# Mutational analysis of a minibinder against a Roadblock/LAMTOR2 protein

The target is a Roadblock/LAMTOR2 domain-containing protein from a Caldisericota bacterium.

Target sequence: MGKEEVLNEIINIPGVVGAVLYSNDLEDHMAKLTLDIDEKVLGGLGVSIIGFWEEIASSLEMGDIEEMIVETKRGRFLIYKILNYVLIILTTKAGNLGTIKYNLNKVIKQLRSTY

Starting binder sequence: DEIEIEFEKEDGKFYIYLKLESDGSLKAAKKALRKFKKFIKKQLKENGLDNDEILEKLDDVFDALFEAVEQLSDDDDDFDDDDFFLIIRIKFRR

Predicted starting complex, target first:
């Protein structure tokens, strides 16, 4: 399954309004956004955040970062580490987080088996 | 205004957790993030990891996190009657 097909599946999950897949070296990315947000700014933030937590987790022997969720009244920012990529997902607050994560896990498993 | 910052261990997995419930504004969220940053800095110091390079990266990542929270909250948005709500949860797998 290709990156575009994965992002299309993610953006079609009810409550998801954006998905960005960014390589750790910042040389490759793909985005599907229904909002007017700069995908490069969002992706760069995600890569930087995940990179820091990877370094800290390794030093503190906490294992590998798997998931970071930032939730406000207006929506959610979900960040996943997938091998050499960071997946950043934007959801509305109205979307059910449990349902969104359930459907995301299916797609994330596909991503991990491909890359 | 209630700010919870916890470090949890469950079956060899680690979680870092920040919860803010407040009737305040984006300013309250930024205050909670500063407290969260101080908590992480304390953990680094207690483990002998507070060298200048790591601390600079901590500053950079929290600057990025402040920006992300602003993107989710609108810069000029004031909450009149609604509770402001910020949850950050970080999951690690061994």
């Amino acid at each position: 399954m290709g990156k575009e097909e994965v992002l299309n599946e993610i953006i079609n999950i009810p409550g998801v309004v954006g998905a960005v897949l960014y390589s750790n070296d910042l040389e490759d990315h793909m985005a599907k956004l229904t909002l007017d947000i700069d995908e490069k700014v969002l992706g760069g933030l995600g890569v930087s955040i995940i990179g820091f937590w990877e370094e800290i987790a390794s030093s503190l022997e906490m294992g590998d970062i798997e998931e970071m969720i930032v939730e406000t009244k207006r929506g959610r920012f979900l960040i996943y580490k997938i091998l050499n990529y960071v997946l950043i997902i934007l959801t509305t607050k109205a979307g059910n987080l449990g349902t969104i994560k359930y459907n995301l896990n299916k797609v994330i498993k596909q991503l991990r088996s491909t890359y | 205004d209630e700010i919870e910052i916890e470090f949890e261990k469950e079956d060899g997995k680690f979680y870092i957790y920040l919860k803010l419930e407040s009737d305040g504004s984006l300013k309250a969220a930024k205050k909670a993030l500063r407290k969260f940053k101080k908590f992480i800095k304390k953990q680094l110091k207690e483990n002998g990891l507070d060298n200048d390079e790591i601390l600079e990266k901590l500053d950079d990542v929290f600057d990025a996190l402040f920006e992300a929270v602003e993107q989710l909250s609108d810069d000029d948005d004031d909450f009149d009657d609604d509770d402001f709500f910020l949850i950050i949860r970080i999951k690690f797998r061994r």

All structures and binding changes described here are computed predictions rather than laboratory measurements.

## 1. K57G, S73L and I90H

In the binder's second helix, K57 contacts target F52 and forms a salt bridge with target E55, while S73 grazes target R74. Binder I90, on the third strand, rests against target W53, I65 and M68.

Together, K57G, S73L and I90H are predicted to be very harmful, and the starting design remains the parent. The candidate cannot be placed reliably on the target. A helix weakened by glycine or a polar ring among hydrophobic residues could each be responsible.

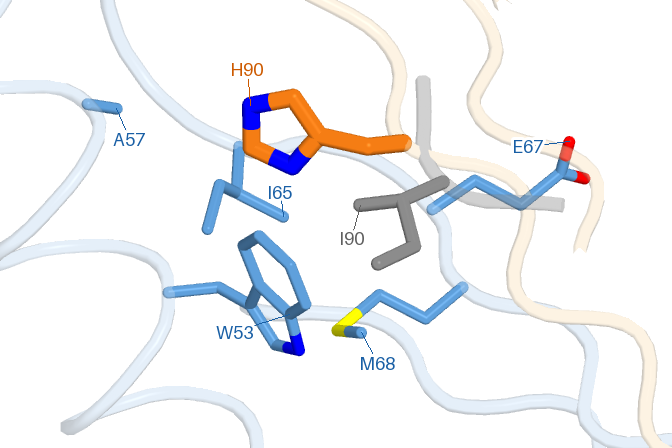
Binder I90H beside target W53, A57, I65, E67 and M68, with the old side chain gray, the new one orange and target residues blue. Here and below, any dashes link polar atoms that lie close in one sampled model; the discussion ignores those that don't recur across predictions.

## 2. I90V

I90V alone removes a methyl group from the binder side chain that meets target W53, I65 and M68. By the score, the candidate is far inferior to the parent. No dependable complex emerges, which suggests that this hydrophobic patch needs the full reach of isoleucine.

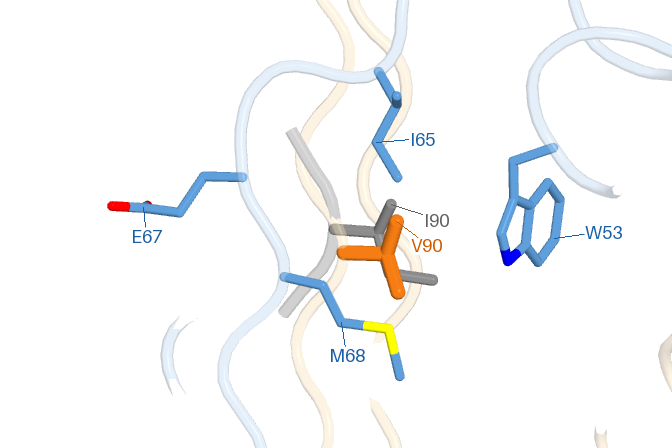
Binder I90V with target W53, I65, E67 and M68.

## 3. V69I

V69I enlarges a residue of the binder's second helix that only brushes target V70 and T72. The mutation is predicted to be helpful, and this candidate becomes the parent. Isoleucine now sits against both target residues, so its extra methyl group probably closes a gap between binder helix and target strand. Binder L49 and I54 also gain contact with target I56.

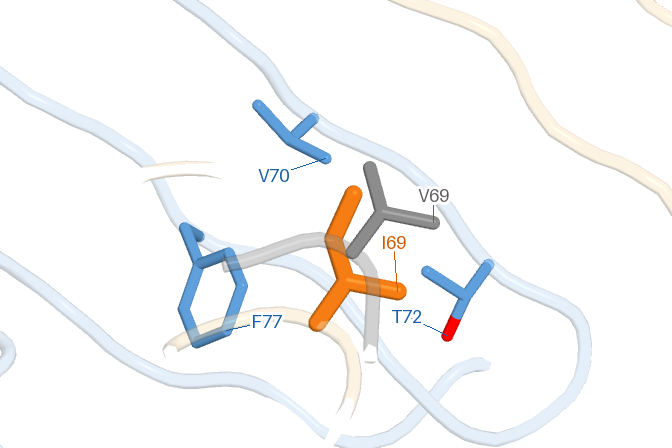
Binder V69I with target V70, T72 and F77.

## 4. I90T

In the new parent, binder I90 touches target I65 and M68. I90T keeps its branched shape but shortens it and adds a hydroxyl. The predicted harm is large, and the binding arrangement becomes uncertain. Threonine is probably too small for this site, and its polarity may add to the cost.

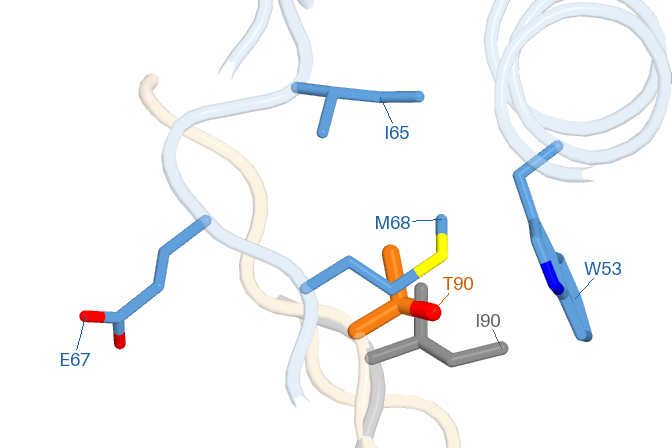
Binder I90T with target W53, I65, E67 and M68.

## 5. E53K, V61I and I90T

This candidate combines I90T, facing target I65 and M68, with E53K and V61I in the second helix. Binder E53 lies near the similarly charged target E55, and binder V61 contacts target S48, I49 and F52.

The combination is far inferior by the score and yields no trustworthy complex. I90T was damaging enough alone to account for this, so little can be inferred about the helix mutations.

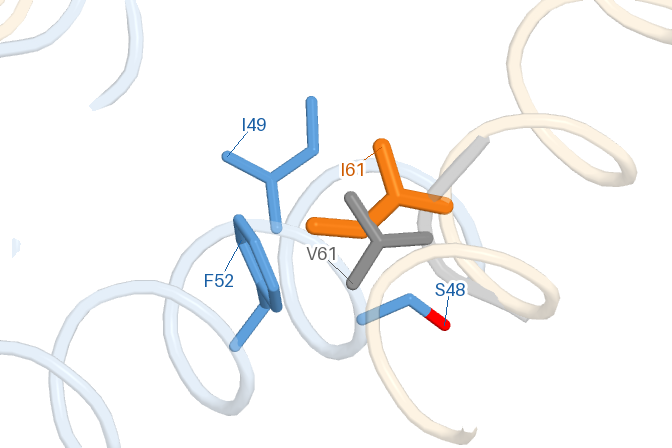
Binder V61I with target S48, I49 and F52.

## 6. L44V, L49M and D81N

L44V shortens a first-helix residue that contacts target F52 and I56. In the binder's loops, L49M replaces a leucine lying against target I56, S59 and L60, and D81N neutralizes the salt-bridge partner of target K73.

The set is predicted to be strongly harmful. Valine scarcely reaches target I56, methionine keeps only target S59 and L60, and asparagine has no consistent partner. Looser packing on the target helix and the missing salt bridge may both contribute.

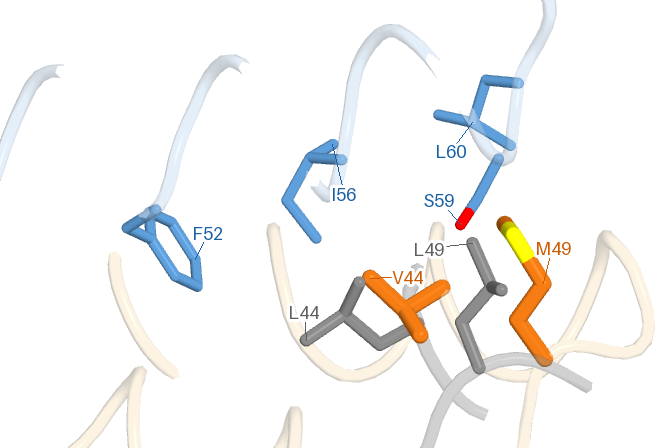
Binder L49M and L44V with target F52, I56, S59 and L60.

## 7. I88W

I88W puts a large aromatic ring at a third-strand position that touches target V70. The candidate is inferior by the score. Tryptophan retains that contact and reaches target W53, but binder N47 loses target L60, and binder L49 loses target I56 and S59. The ring may shift the binder, at a cost that new contacts here and elsewhere do not repay.

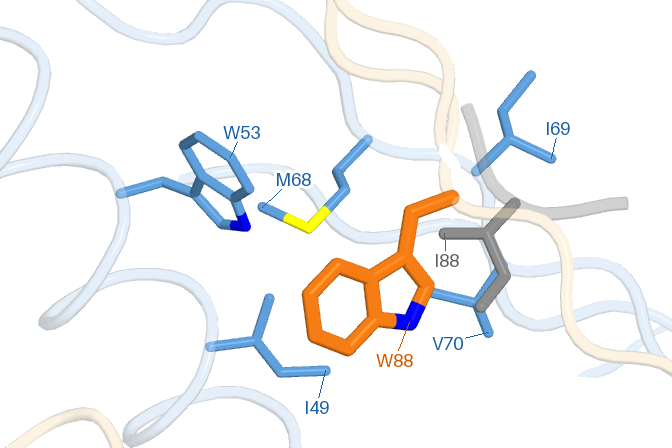
Binder I88W with target I49, W53, M68, I69 and V70.

## 8. A64L, L65V and I90V

Binder A64 and L65, in the second helix, both contact target L45, and L65 also meets target M68 and V70. A64L and L65V are joined by I90V, opposite target I65 and M68.

By the score, the result is much inferior. Binder L64 touches target G44 and L45, but binder V65 merely skims L45, and binder V90 exchanges target I65 for W53 while keeping M68. The two valines plausibly underfill the interface, although the effects cannot be separated.

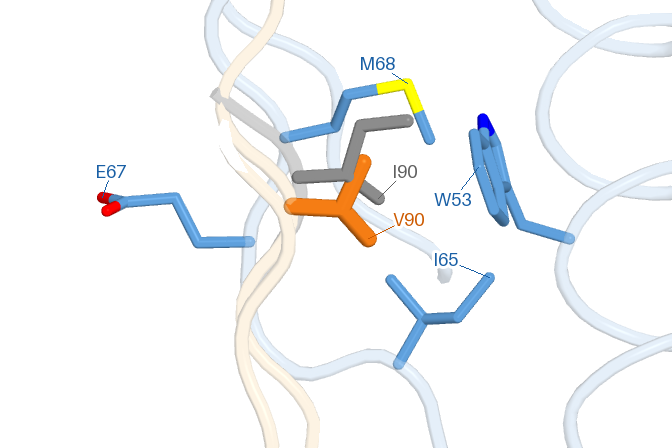
Binder I90V with target W53, I65, E67 and M68.

## 9. A64N

A64N replaces the small helix residue beside target L45 with a polar amide. It is predicted to be harmful and is not kept. Asparagine touches target G44 and L45 and forms hydrogen bonds to the G44 backbone and to target S48. Meanwhile, binder N47 and L49 lose target L60 and I56 respectively, which may offset the local gain in this parent.

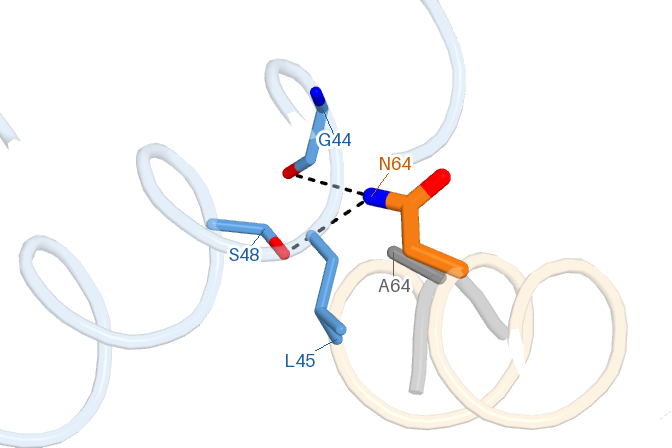
Binder A64N with target G44, L45 and S48.

## 10. R93H

Binder R93, ending the third strand, pairs through its backbone with target D64, touches target E66 and lies near the positive target R112. R93H is predicted to be harmless but brings no clear gain, so the parent stands. Histidine preserves both contacts without the like-charge encounter. The backbone may matter more here than the side chain.

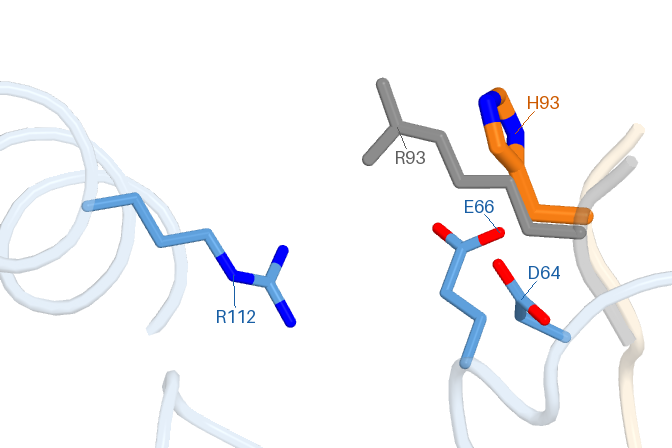
Binder R93H with target D64, E66 and R112.

## 11. I88L and K91Y

I88L reshapes the third-strand residue resting on target V70. K91Y replaces a lysine that pairs with the backbone of target E66 and E67 and forms a salt bridge with E66. The pair is far inferior by the score, and no reliable binding mode is found. Either altered branching or the loss of positive charge could explain this.

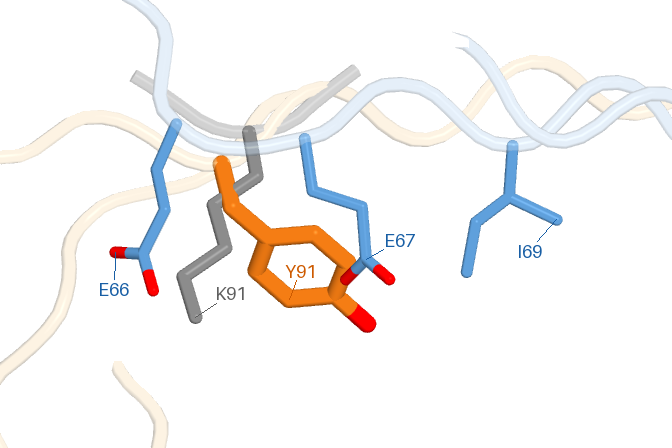
Binder K91Y with target E66, E67 and I69.

## 12. I69M and K91E

I69M changes the binder helix residue touching target V70 and T72, while K91E reverses the charge beside target E66 and E67. Together they are predicted to be very harmful. Methionine makes no lasting contact, and glutamate keeps the backbone pairing but faces two acidic residues. Lost packing and charge repulsion are both likely costs.

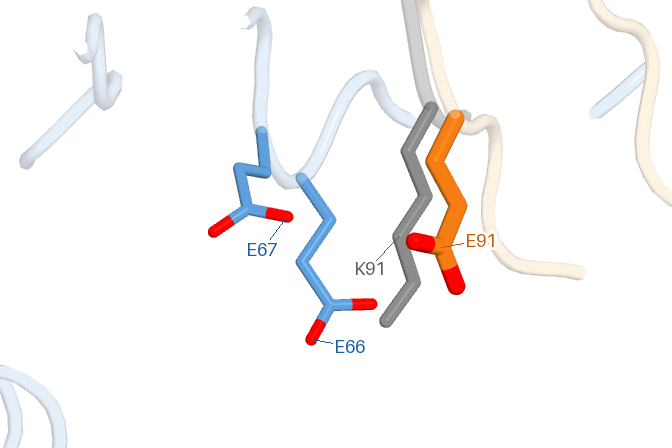
Binder K91E with target E66 and E67.

## 13. V61E

V61E introduces a charge where the binder's second helix meets target S48, I49 and F52. This candidate is far inferior by the score. Its position on the target is unresolved, but a carboxylate would probably have to shed water against a mostly nonpolar surface, with no positive partner to compensate.

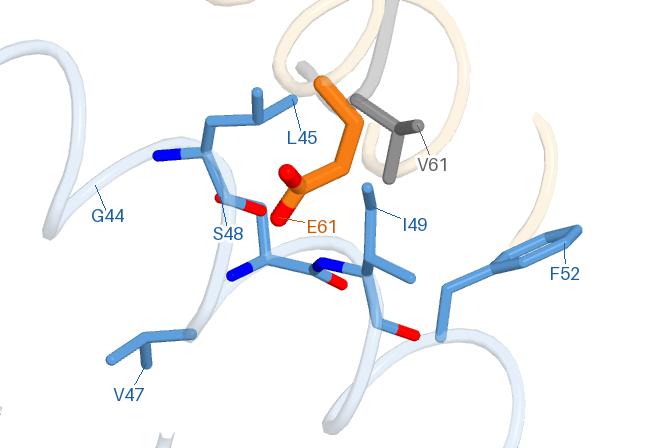
Binder V61E, superimposed on the parent's pose, with target G44, L45, V47, S48, I49 and F52.

## 14. I16V, D75Q and R89Y

I16V trims a second-strand residue touching target W53 and M62, and D75Q alters a second-helix residue with no regular partner. R89Y replaces a third-strand arginine that pairs with the backbone of target I69 and lies near the positive target K101.

The candidate is superior by the score, and all three mutations pass into the parent. Tyrosine keeps the backbone pairing, leans on target I69 and removes a likely repulsion. Valine retains only target M62, while binder L18 picks up target W53. Binder Q75 still lacks a stable contact, but its neighbor D76 gains a salt bridge with target R74. No single mutation can be credited.

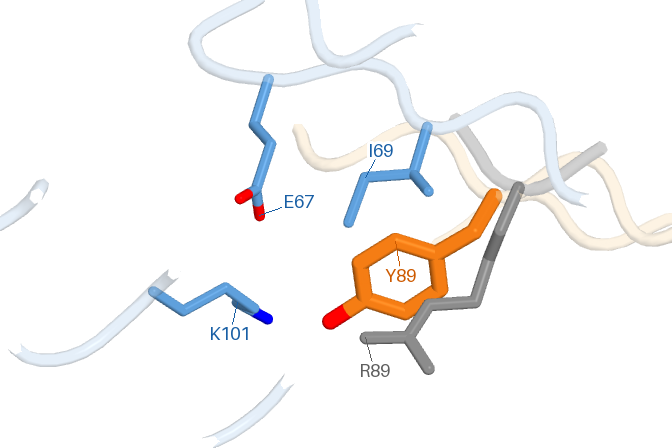
Binder R89Y with target E67, I69 and K101.

## 15. A64N and D82E

A64N again replaces the alanine beside target L45, now alongside D82E, at a loop position with no persistent target contact. The pair is predicted to be helpful and is carried forward.

Asparagine again hydrogen-bonds to target S48 and the backbone of target G44, while binder E82 remains unengaged. Farther along the helix, binder E67 and Q71 gain target V41 and I37 respectively. The asparagine's own contacts match those in candidate 9, so they do not explain the reversal, which may reflect the changed parent, D82E or both.

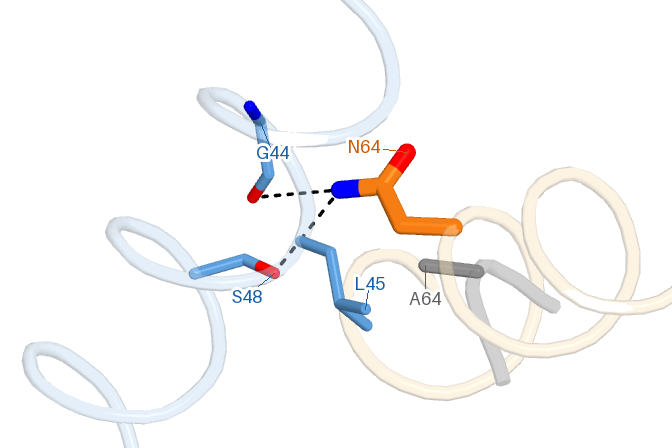
Binder A64N with target G44, L45 and S48.

## 16. E53K

E53K, now alone, reverses the charge of the second-helix glutamate near target E55. By the score, it is far inferior to the parent. Lysine does form a salt bridge with target E55, so the local chemistry does not explain the result. Wider rearrangement may matter: among other shifts, binder V16 and L18 lose target M62, and binder I40 loses target F52.

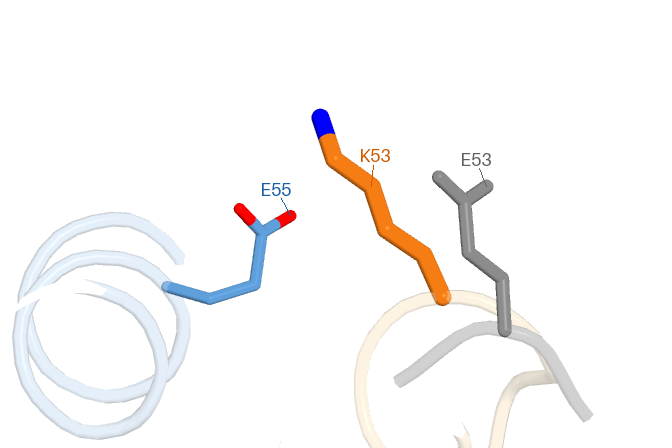
Binder E53K with target E55.

## The final design and the target's preferences

Candidate 15 is the best overall, far superior to the starting design by the score and with a confidently predicted interface. It carries I16V, A64N, V69I, D75Q, D82E and R89Y.

Final binder sequence: DEIEIEFEKEDGKFYVYLKLESDGSLKAAKKALRKFKKFIKKQLKENGLDNDEILEKLDDVFDNLFEAIEQLSDQDDDFDDEDFFLIIYIKFRR

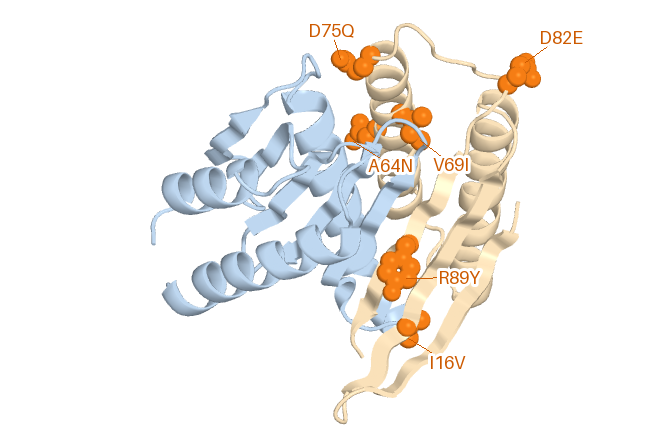
The final complex, with the target pale blue, the binder pale orange and side chains that differ from the start as orange spheres.

The predictions favor a binder whose third strand pairs, through the backbone at positions 87, 89, 91 and 93, with the target strand from D64 to E71. Binder I88, I90 and F92 supply hydrophobic contacts along it. Isoleucine at 90 is the clearest preference, since neither valine nor threonine can replace it. Position 88 favors isoleucine over tryptophan, and 93 accepts arginine or histidine. Lysine at 91 and tyrosine at 89 are supported only by combined mutations.

Against the target's helical surface, the predictions favor nonpolar side chains, with valine at binder position 61 and, less certainly, leucines at 44, 49 and 65. Isoleucine improves on valine at binder position 69, while asparagine at 64 suits target G44 and S48 but is favored only in combination.

The changes to avoid are a smaller or polar residue at binder position 90, great bulk at 88, lysine at 53, and negative charge at 61 and probably 91. A new hydrogen bond or salt bridge is not enough by itself to improve predicted binding, and should be weighed against packing across the whole interface.